# Fitting a nanobody to a secreted Paracoccaceae protein

The surface our nanobody covers is a patch of strands and loops, dotted with aromatic and acidic side chains. It belongs to a secreted protein from Paracoccaceae, of which we may be seeing just one domain.

Target sequence: MRIAALIALVASPALGADDRPLSAEAFAALTTGRTITYSSGGIYYGTEQYLPGRRVIWTFGDYCQEGRWDARDDMICFTYEDDEAPSCWIFRRRADGLAAWDDDDPEGEPLVSTYQSRAPMACGPEVGV

Starting nanobody: QVQLQESGGGLVQAGGSLRLSCAGSGRFDDVISIAWFRQAPGKEREFVSSIIIINSKKVYRDSVKGRFTIARDNAANAVYLQMNSLKPEDTAVYYCAAREWDYDERYWGQGTQVTVSS

Predicted complex (target, then binder):
């Protein structure tokens, strides 16, 4: 009787909100071929297109920058164009998307994915194209 | 909604410098980015540089990296574009633009003319 039933079923939120940082393989499986929009605190932050070969195209909404990502320990690190240092993030899966904490500010507001599609970003001479 | 006013344009010889200013009528609290665009006669408007308000990250089109610097002055409620080593191909009307919370539309200033003579 008391089957902790209540626990077993309802509690699965912990299983749905995986606290483990994403591995390179898990991150690639969730992202490659998608264009994903991220917000911080409910406010648009930027959009990233994930291409095969760990290539990316990023925009803050005004201009596209090409880059790559690599895994480093439990982080996913992004390098764009001629950046001198990578930007590293701890990514975790959530029931409705991805969340990412900046390695330089792990207690800060995370980025949260708010939209994704399989459409490529249009990066032409005009912003937002 | 923020209103934007550009200033600082003018005529300058190649190799010279200008500083453009974008003053906002209201606080930039709801603004995602302030950007500079430019449009030469007969050409499409093109991105030059932007500053992301939440974290002060700066973005430059490749052709202006190392020559142009964008900066924000919160006390003046303004964004500046310092343009050094100007070239004739930098000749254009320069527009300041604000992108607010959603992704759809920008608010534009009226533009300021920059002319770089050889």
């Amino acid at each position: 009787m008391r089957i902790a039933a209540l626990i077993a079923l309802v509690a699965s939120p912990a299983l749905g909100a995986d606290d483990r940082p994403l591995s390179a393989e898990a991150f690639a499986a969730l992202t490659t071929g998608r264009t994903i929009t991220y917000s911080s605190g409910g406010i648009y932050y930027g959009t990233e297109q994930y291409l095969p070969g760990r290539r990316v195209i990023w925009t803050f909404g005004d201009y596209c920058q090409e880059g790559r990502w690599d895994a480093r320990d439990d982080m996913i690190c992004f390098t764009y164009e001629d950046d001198e240092a990578p930007s590293c993030w701890i990514f975790r899966r959530r029931a409705d998307g991805l969340a990412a904490w900046d390695d330089d500010d792990p207690e800060g507001e995370p980025l949260v994915s708010t939209y994704q599609s399989r459409a490529p970003m249009a990066c032409g001479p005009e912003v937002g194209v | 909604q923020v209103q934007l006013q550009e200033s600082g344009g003018g005529l300058v010889q190649a190799g010279g410098s200008l500083r453009l200013s974008c003053a906002g009528s209201g606080r930039f609290d709801d603004v995602i980015s302030i950007a500079w665009f430019r449009q030469a006669p007969g050409k499409e408007r093109e991105f030059v540089s932007s500053i992301i308000i939440i974290n002060s990250k700066k973005v430059y089109r490749d052709s202006v990296k190392g020559r142009f610097t964008i900066a924000r002055d919160n006390a003046a409620n303004a964004v500046y574009l310092q343009m050094n080593s100007l070239k004739p191909e930098d000749t254009a009307v320069y527009y300041c633009a604000a992108r607010e919370w959603d992704y759809d539309e920008r608010y534009w200033g009226q533009g300021t003319q920059v002319t770089v003579s050889s």

All structures and outcomes here are computed rather than measured, and real binding may differ. Numbering runs sequentially along each chain, with no antibody scheme. Every swap is made in the binder, starting from the best design so far, the reference.

## 1. Ile54 to Trp

Ile54, in CDR2, rests against the target's Tyr45. What happens if we swap it for Trp? Predicted binding weakens. The variant has no reliable pose, so we can only suspect that the indole is too bulky.

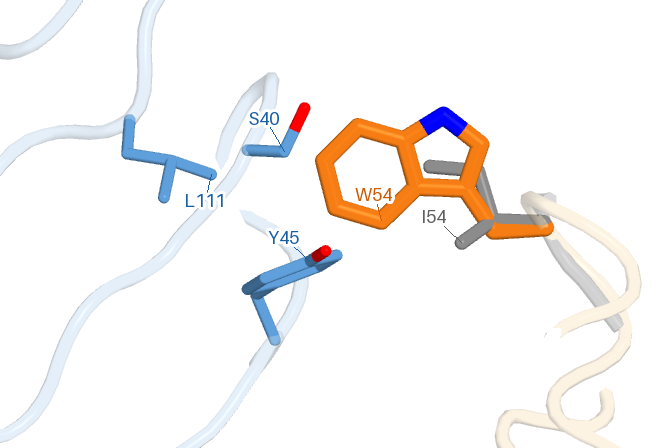
Ile54 to Trp, overlaid on the reference pose near target Ser40, Tyr45 and Leu111, with the old side chain gray, the new orange and target residues blue. These views use one predicted model apiece and draw its polar contacts as dashes; a bond that most other predictions lack is treated as absent in the text.

## 2. Tyr103 to Glu

Tyr103, in CDR3, lies against target Tyr44 and Gly61. Does Glu improve on the reference? No, predicted binding is on a par. Glu only grazes Tyr44, suggesting that the ring's packing contributes little.

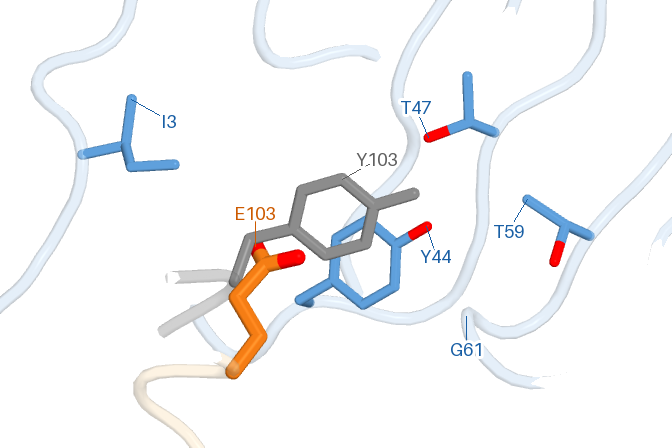
Tyr103 to Glu, near target Tyr44 and Gly61.

## 3. Ile32 to Phe

Ile32, in CDR1, touches target Tyr44. Suppose I claim Phe makes a better binder: do you agree? The prediction agrees, by a wide margin, and this becomes the reference.

Phe settles against target Tyr45 and Phe60, while the binder loses hydrogen bonds from Ser33 to target Asp62 and from Arg106 to the target's Gly61 backbone. Burying a ring among other rings probably outweighs those losses.

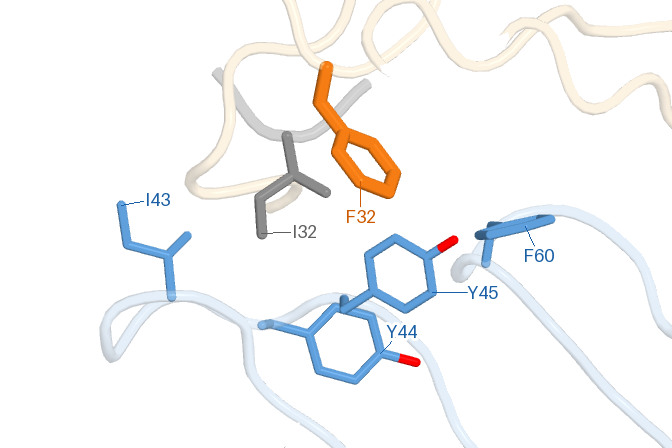
Ile32 to Phe, near target Tyr44, Tyr45 and Phe60.

## 4. Ile52 to Leu

Ile52, in CDR2, leans on target Phe60. Does the Leu variant bind less well? Yes, it is predicted to. Leu reaches target Tyr45 as well as Phe60, so lost contact is no explanation. Perhaps Ile's branching fits better.

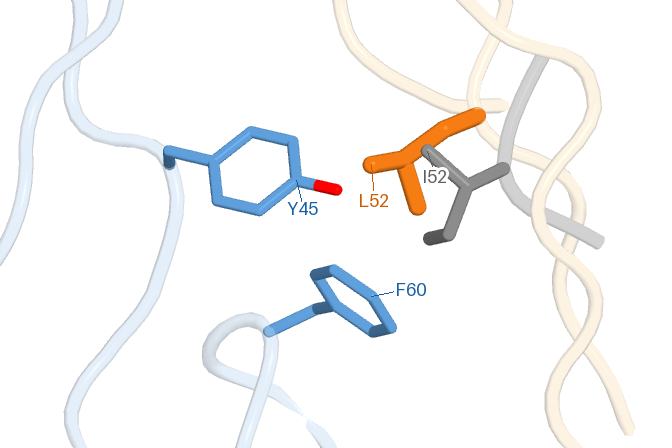
Ile52 to Leu, beside target Tyr45 and Phe60.

## 5. Ser33 to Thr

Ser33, in CDR1, now only brushes target Asp62. What does Thr do to binding? It lowers the computed affinity. Thr adds a methyl group but makes the same faint contact, leaving the decline unexplained.

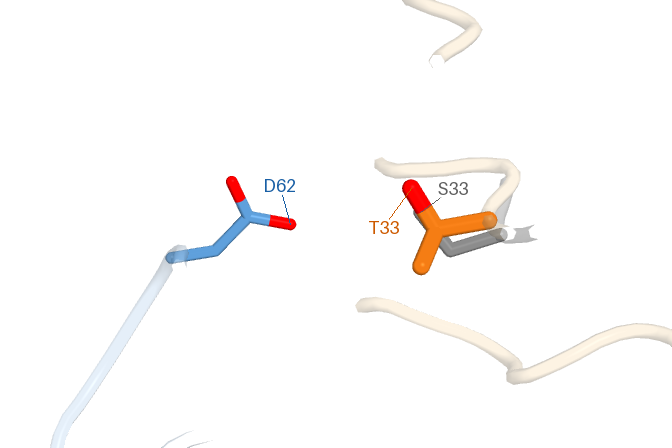
Ser33 to Thr, beside target Asp62.

## 6. Lys57 to Arg and Asp102 to Ser

Lys57, in CDR2, lies on target Phe60 and hydrogen-bonds to target Ser87. Asp102, in CDR3, has no lasting contact. Do Arg57 and Ser102 together improve binding? Yes, modelled binding improves, and both carry forward.

Arg meets target Phe60 and Tyr80 and forms a salt bridge with target Asp83, while the binder's Lys58 gains a backbone hydrogen bond to target Gln65. Ser102 finds no regular partner. Arg's flat, charged tip plausibly suits this aromatic, acidic corner, but we cannot apportion credit between the swaps.

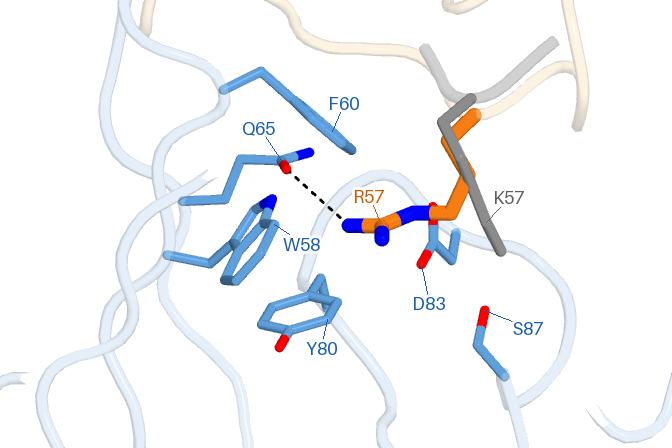
Lys57 to Arg, near target Phe60, Tyr80, Asp83 and Ser87.

## 7. Arg106 to Tyr

Arg106, in CDR3, forms a salt bridge with target Asp62. Would you agree that Tyr should do better? The prediction says it does far worse. No dependable pose emerges, though losing the charge pair is a likely cause.

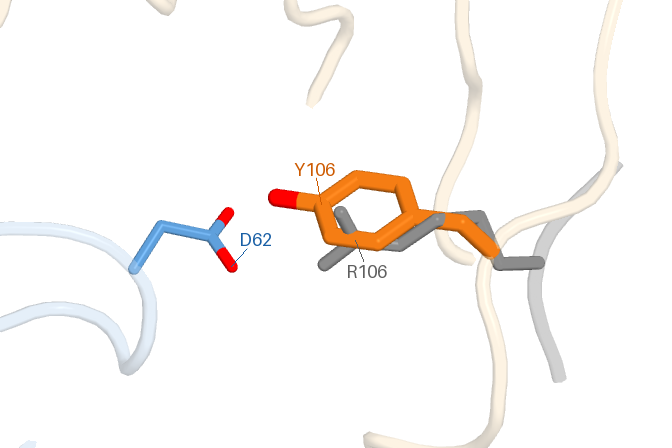
Arg106 to Tyr, overlaid on the reference pose beside target Asp62.

## 8. Arg99 to Pro

Arg99, in CDR3, hydrogen-bonds to the backbone of target Phe60. Is the Pro variant weaker than the reference? Yes, it is predicted to be much weaker. Its placement is uncertain, but Pro cannot donate that bond and may distort the loop.

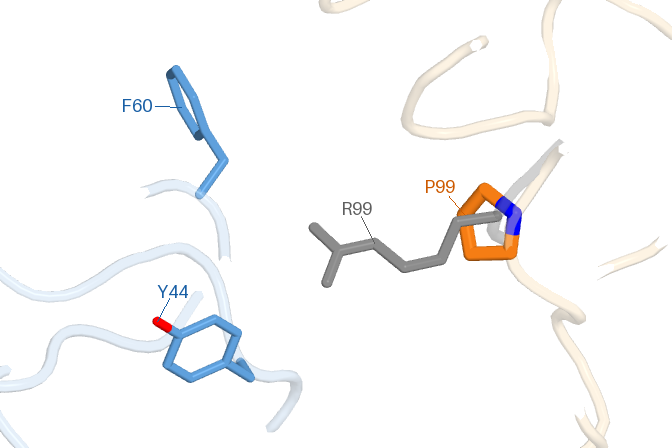
Arg99 to Pro, overlaid on the reference pose near target Tyr44 and Phe60.

## 9. Tyr103 to Leu

Tyr103 by now has no persistent target contact. What happens with Leu? Predicted binding is roughly unchanged, so Tyr stays. Leu also finds no partner, and elsewhere binder Glu46 approaches the like-charged target Glu126. As with Glu, position 103 seems tolerant.

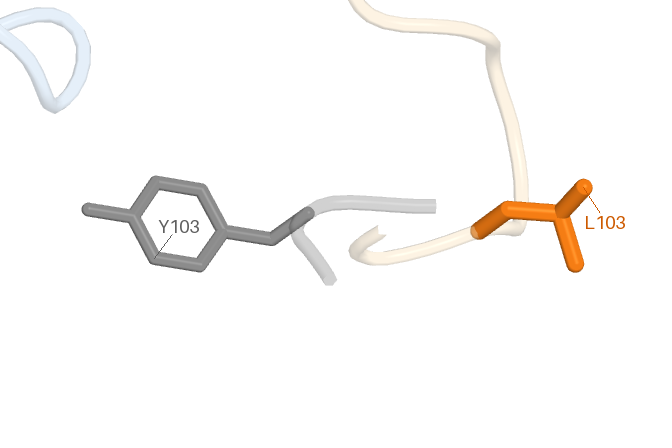
Tyr103 to Leu, with the reference overlaid on the new pose and no target residue close enough to draw.

## 10. Ile54 to Lys

Ile54 no longer touches the target consistently. Compared with the reference, does Lys improve binding? Yes, expected affinity rises, and we have a new reference. Lys forms a salt bridge with target Asp105. Its flexible, charged chain apparently exploits a partner that neither Ile nor Trp can pair with.

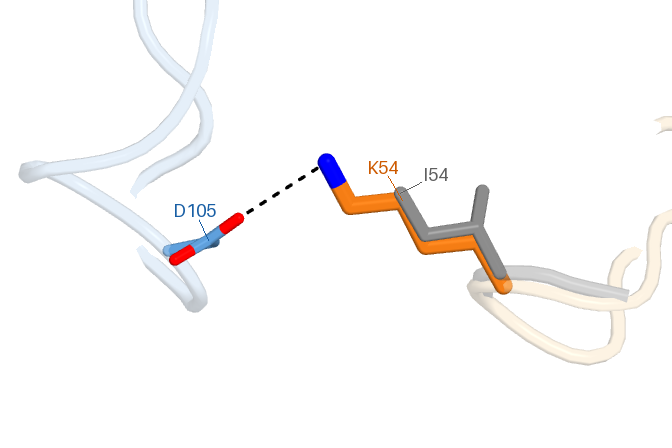
Ile54 to Lys, beside target Asp105.

## 11. Ile52 to Arg

Ile52 still sits against target Phe60. If I say Arg binds better, do you accept that? The computed result is far worse. Without a trustworthy pose, we can only infer that a long, charged chain fits this hydrophobic spot poorly.

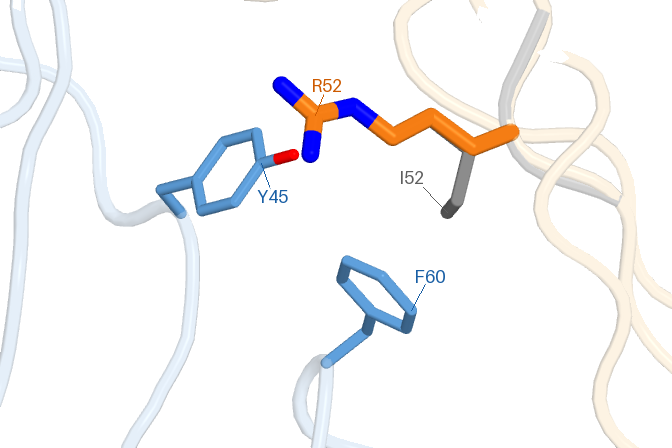
Ile52 to Arg, overlaid on the reference pose near target Tyr45 and Phe60.

## 12. Lys58 to Asn

Lys58, in CDR2, makes a backbone hydrogen bond to target Gln65. Does Asn bind less well? Yes, predicted binding drops sharply. The bond disappears, and Asn merely skims target Gln65 and Asp83. Since Asn has the same backbone atoms, the swap may act by shifting the chain.

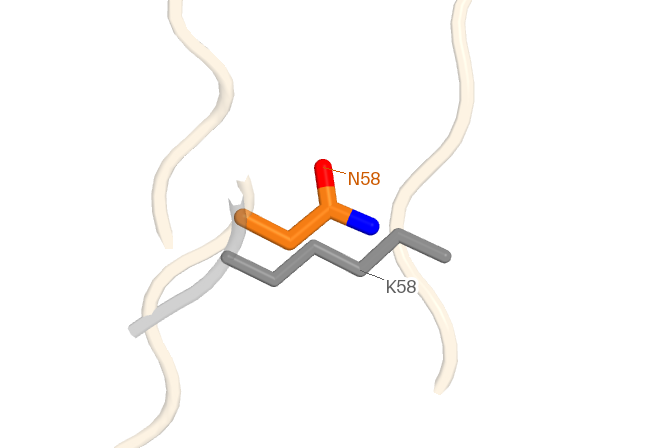
Lys58 to Asn, with no target residue close enough to draw.

## 13. Arg57 to Asn

Arg57 lies against target Phe60, Tyr80 and Asp83, pairs with that aspartate's charge and hydrogen-bonds to target Gln65. What if we choose Asn? Modelled binding gets much weaker. Only the Phe60 contact survives, presumably because Asn lacks both reach and charge.

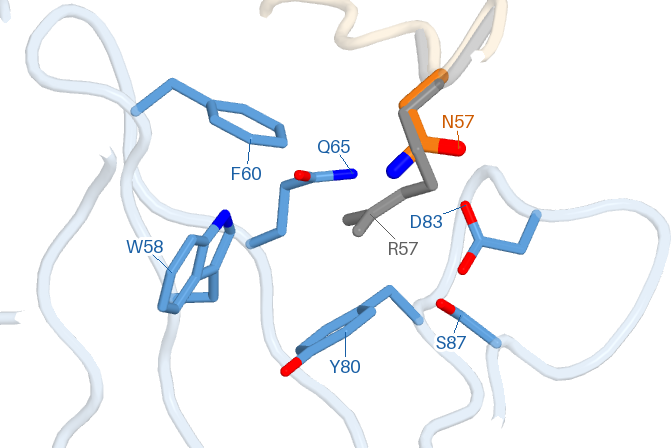
Arg57 to Asn, near target Phe60, Gln65, Tyr80 and Asp83.

## 14. Phe32 to Trp and Ile52 to Tyr

Phe32 rests on target Tyr45, and Ile52 on target Phe60. Do Trp32 and Tyr52 improve matters? No, predicted binding declines steeply, and no convincing pose is found. Two larger residues may crowd the site, though either could be responsible.

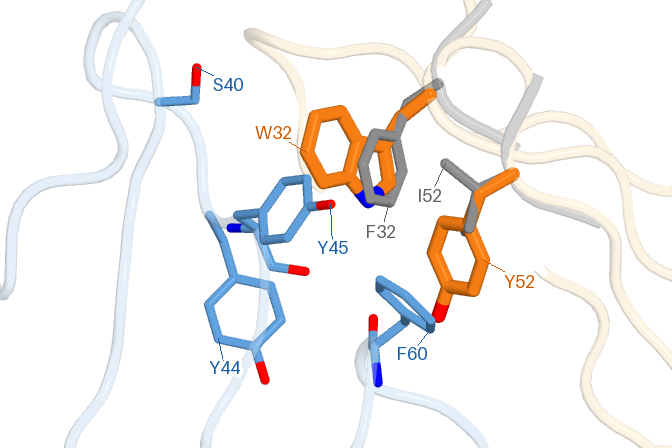
Phe32 to Trp and Ile52 to Tyr, overlaid on the reference pose near target Tyr45 and Phe60.

## 15. Phe32 to Gly and Ser102 to Ala

Phe32 contacts target Tyr45, while Ser102 just brushes target Ile43. Say Gly32 with Ala102 beats the reference: agree or disagree? The prediction disagrees, rating it far worse.

Ala nestles against Ile43, but Gly holds no contact. Binder Lys54 trades its salt bridge for a hydrogen bond to target Ser40, and binder Lys65 replaces binder Tyr60 against target Asp82. The missing ring is a plausible cause, but these swaps are not tested separately.

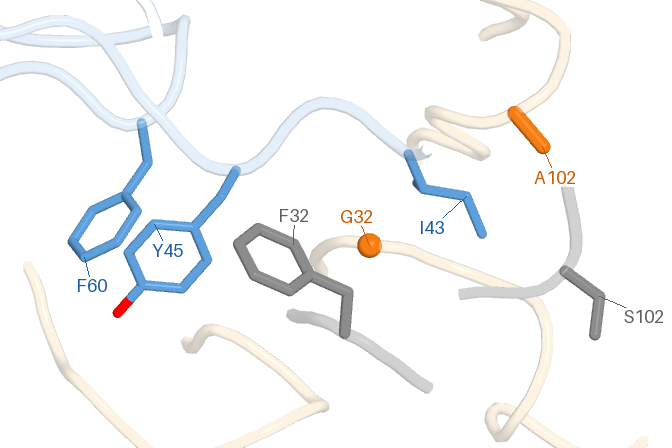
Phe32 to Gly and Ser102 to Ala, near target Ile43, Tyr45 and Phe60.

## 16. Arg57 to Leu

Arg57 engages target Phe60, Gln65, Tyr80 and Asp83. Does the Leu variant bind less well? Yes, far less well in the model. Leu keeps only Phe60, and the binder also loses Lys54's salt bridge, Lys58's backbone bond and Tyr60's packing on target Asp82. Hydrophobic contact alone seems unable to replace Arg's charge and length.

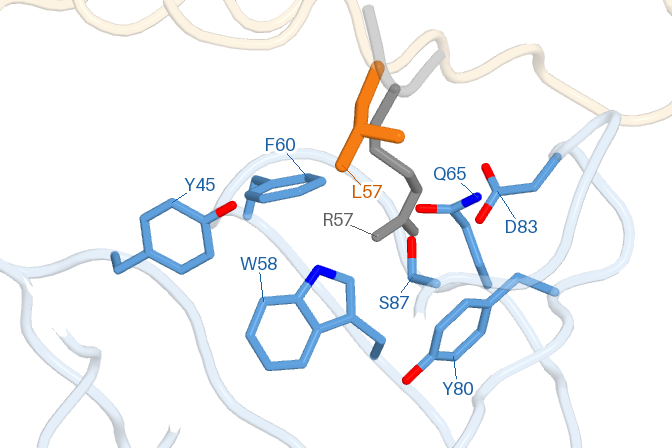
Arg57 to Leu, near target Phe60, Gln65, Tyr80 and Asp83.

## 17. Phe32 to Tyr

Phe32 sits against target Tyr45. What happens when Tyr adds a single hydroxyl? Predicted binding gets far weaker. Tyr keeps the packing and even hydrogen-bonds to Tyr45's backbone, but binder Arg57 loses its bond to target Gln65. Accommodating the hydroxyl may nudge the interface out of alignment.

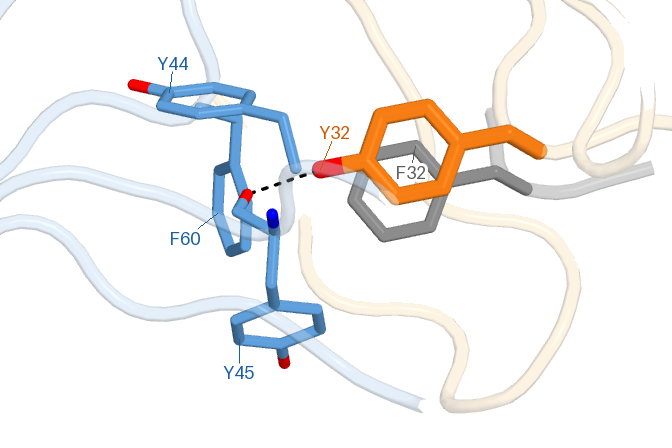
Phe32 to Tyr, near target Tyr44, Tyr45 and Phe60.

## 18. Arg99 to His

Arg99 now only grazes target Tyr44, Tyr45 and Phe60. Does His improve on the reference? No, computed binding declines. His makes no stable contact. Such faint contacts explain little, but with Pro also losing, Arg may contribute through charge or loop shape.

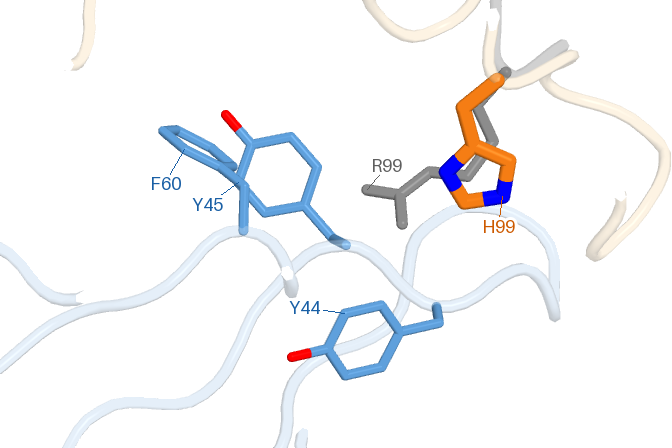
Arg99 to His, near target Tyr44, Tyr45 and Phe60.

## What this target wants

The best design is variant 10, which combines Ile32 to Phe, Ile54 to Lys, Lys57 to Arg and Asp102 to Ser. It is predicted to bind far better than the start, with a confidently modelled interface.

Final nanobody: QVQLQESGGGLVQAGGSLRLSCAGSGRFDDVFSIAWFRQAPGKEREFVSSIIIKNSRKVYRDSVKGRFTIARDNAANAVYLQMNSLKPEDTAVYYCAAREWSYDERYWGQGTQVTVSS

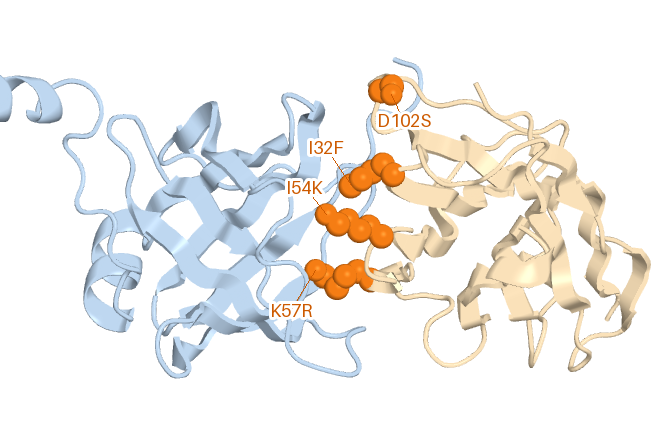
The final complex, with the target pale blue, the binder pale orange and side chains that differ from the start as orange spheres.

The predictions favor a closely fitted hydrophobic centre, with binder Phe32 on target Tyr45 and binder Ile52 on target Phe60. The binder's Phe47, Val59 and Trp101 add packing, though they are never varied.

Around that centre, they favor positive charges facing the target's acids: binder Lys54 with Asp105, Arg57 with Asp83 and Arg106 with Asp62. They also favor keeping the binder's Ser33, Lys58 and Arg99, while position 103 tolerates both swaps tried.

On this computed evidence, avoid adding a hydroxyl at 32, reshaping or charging 52, placing a bulky ring at 54, or giving up arginine at 57 or 106.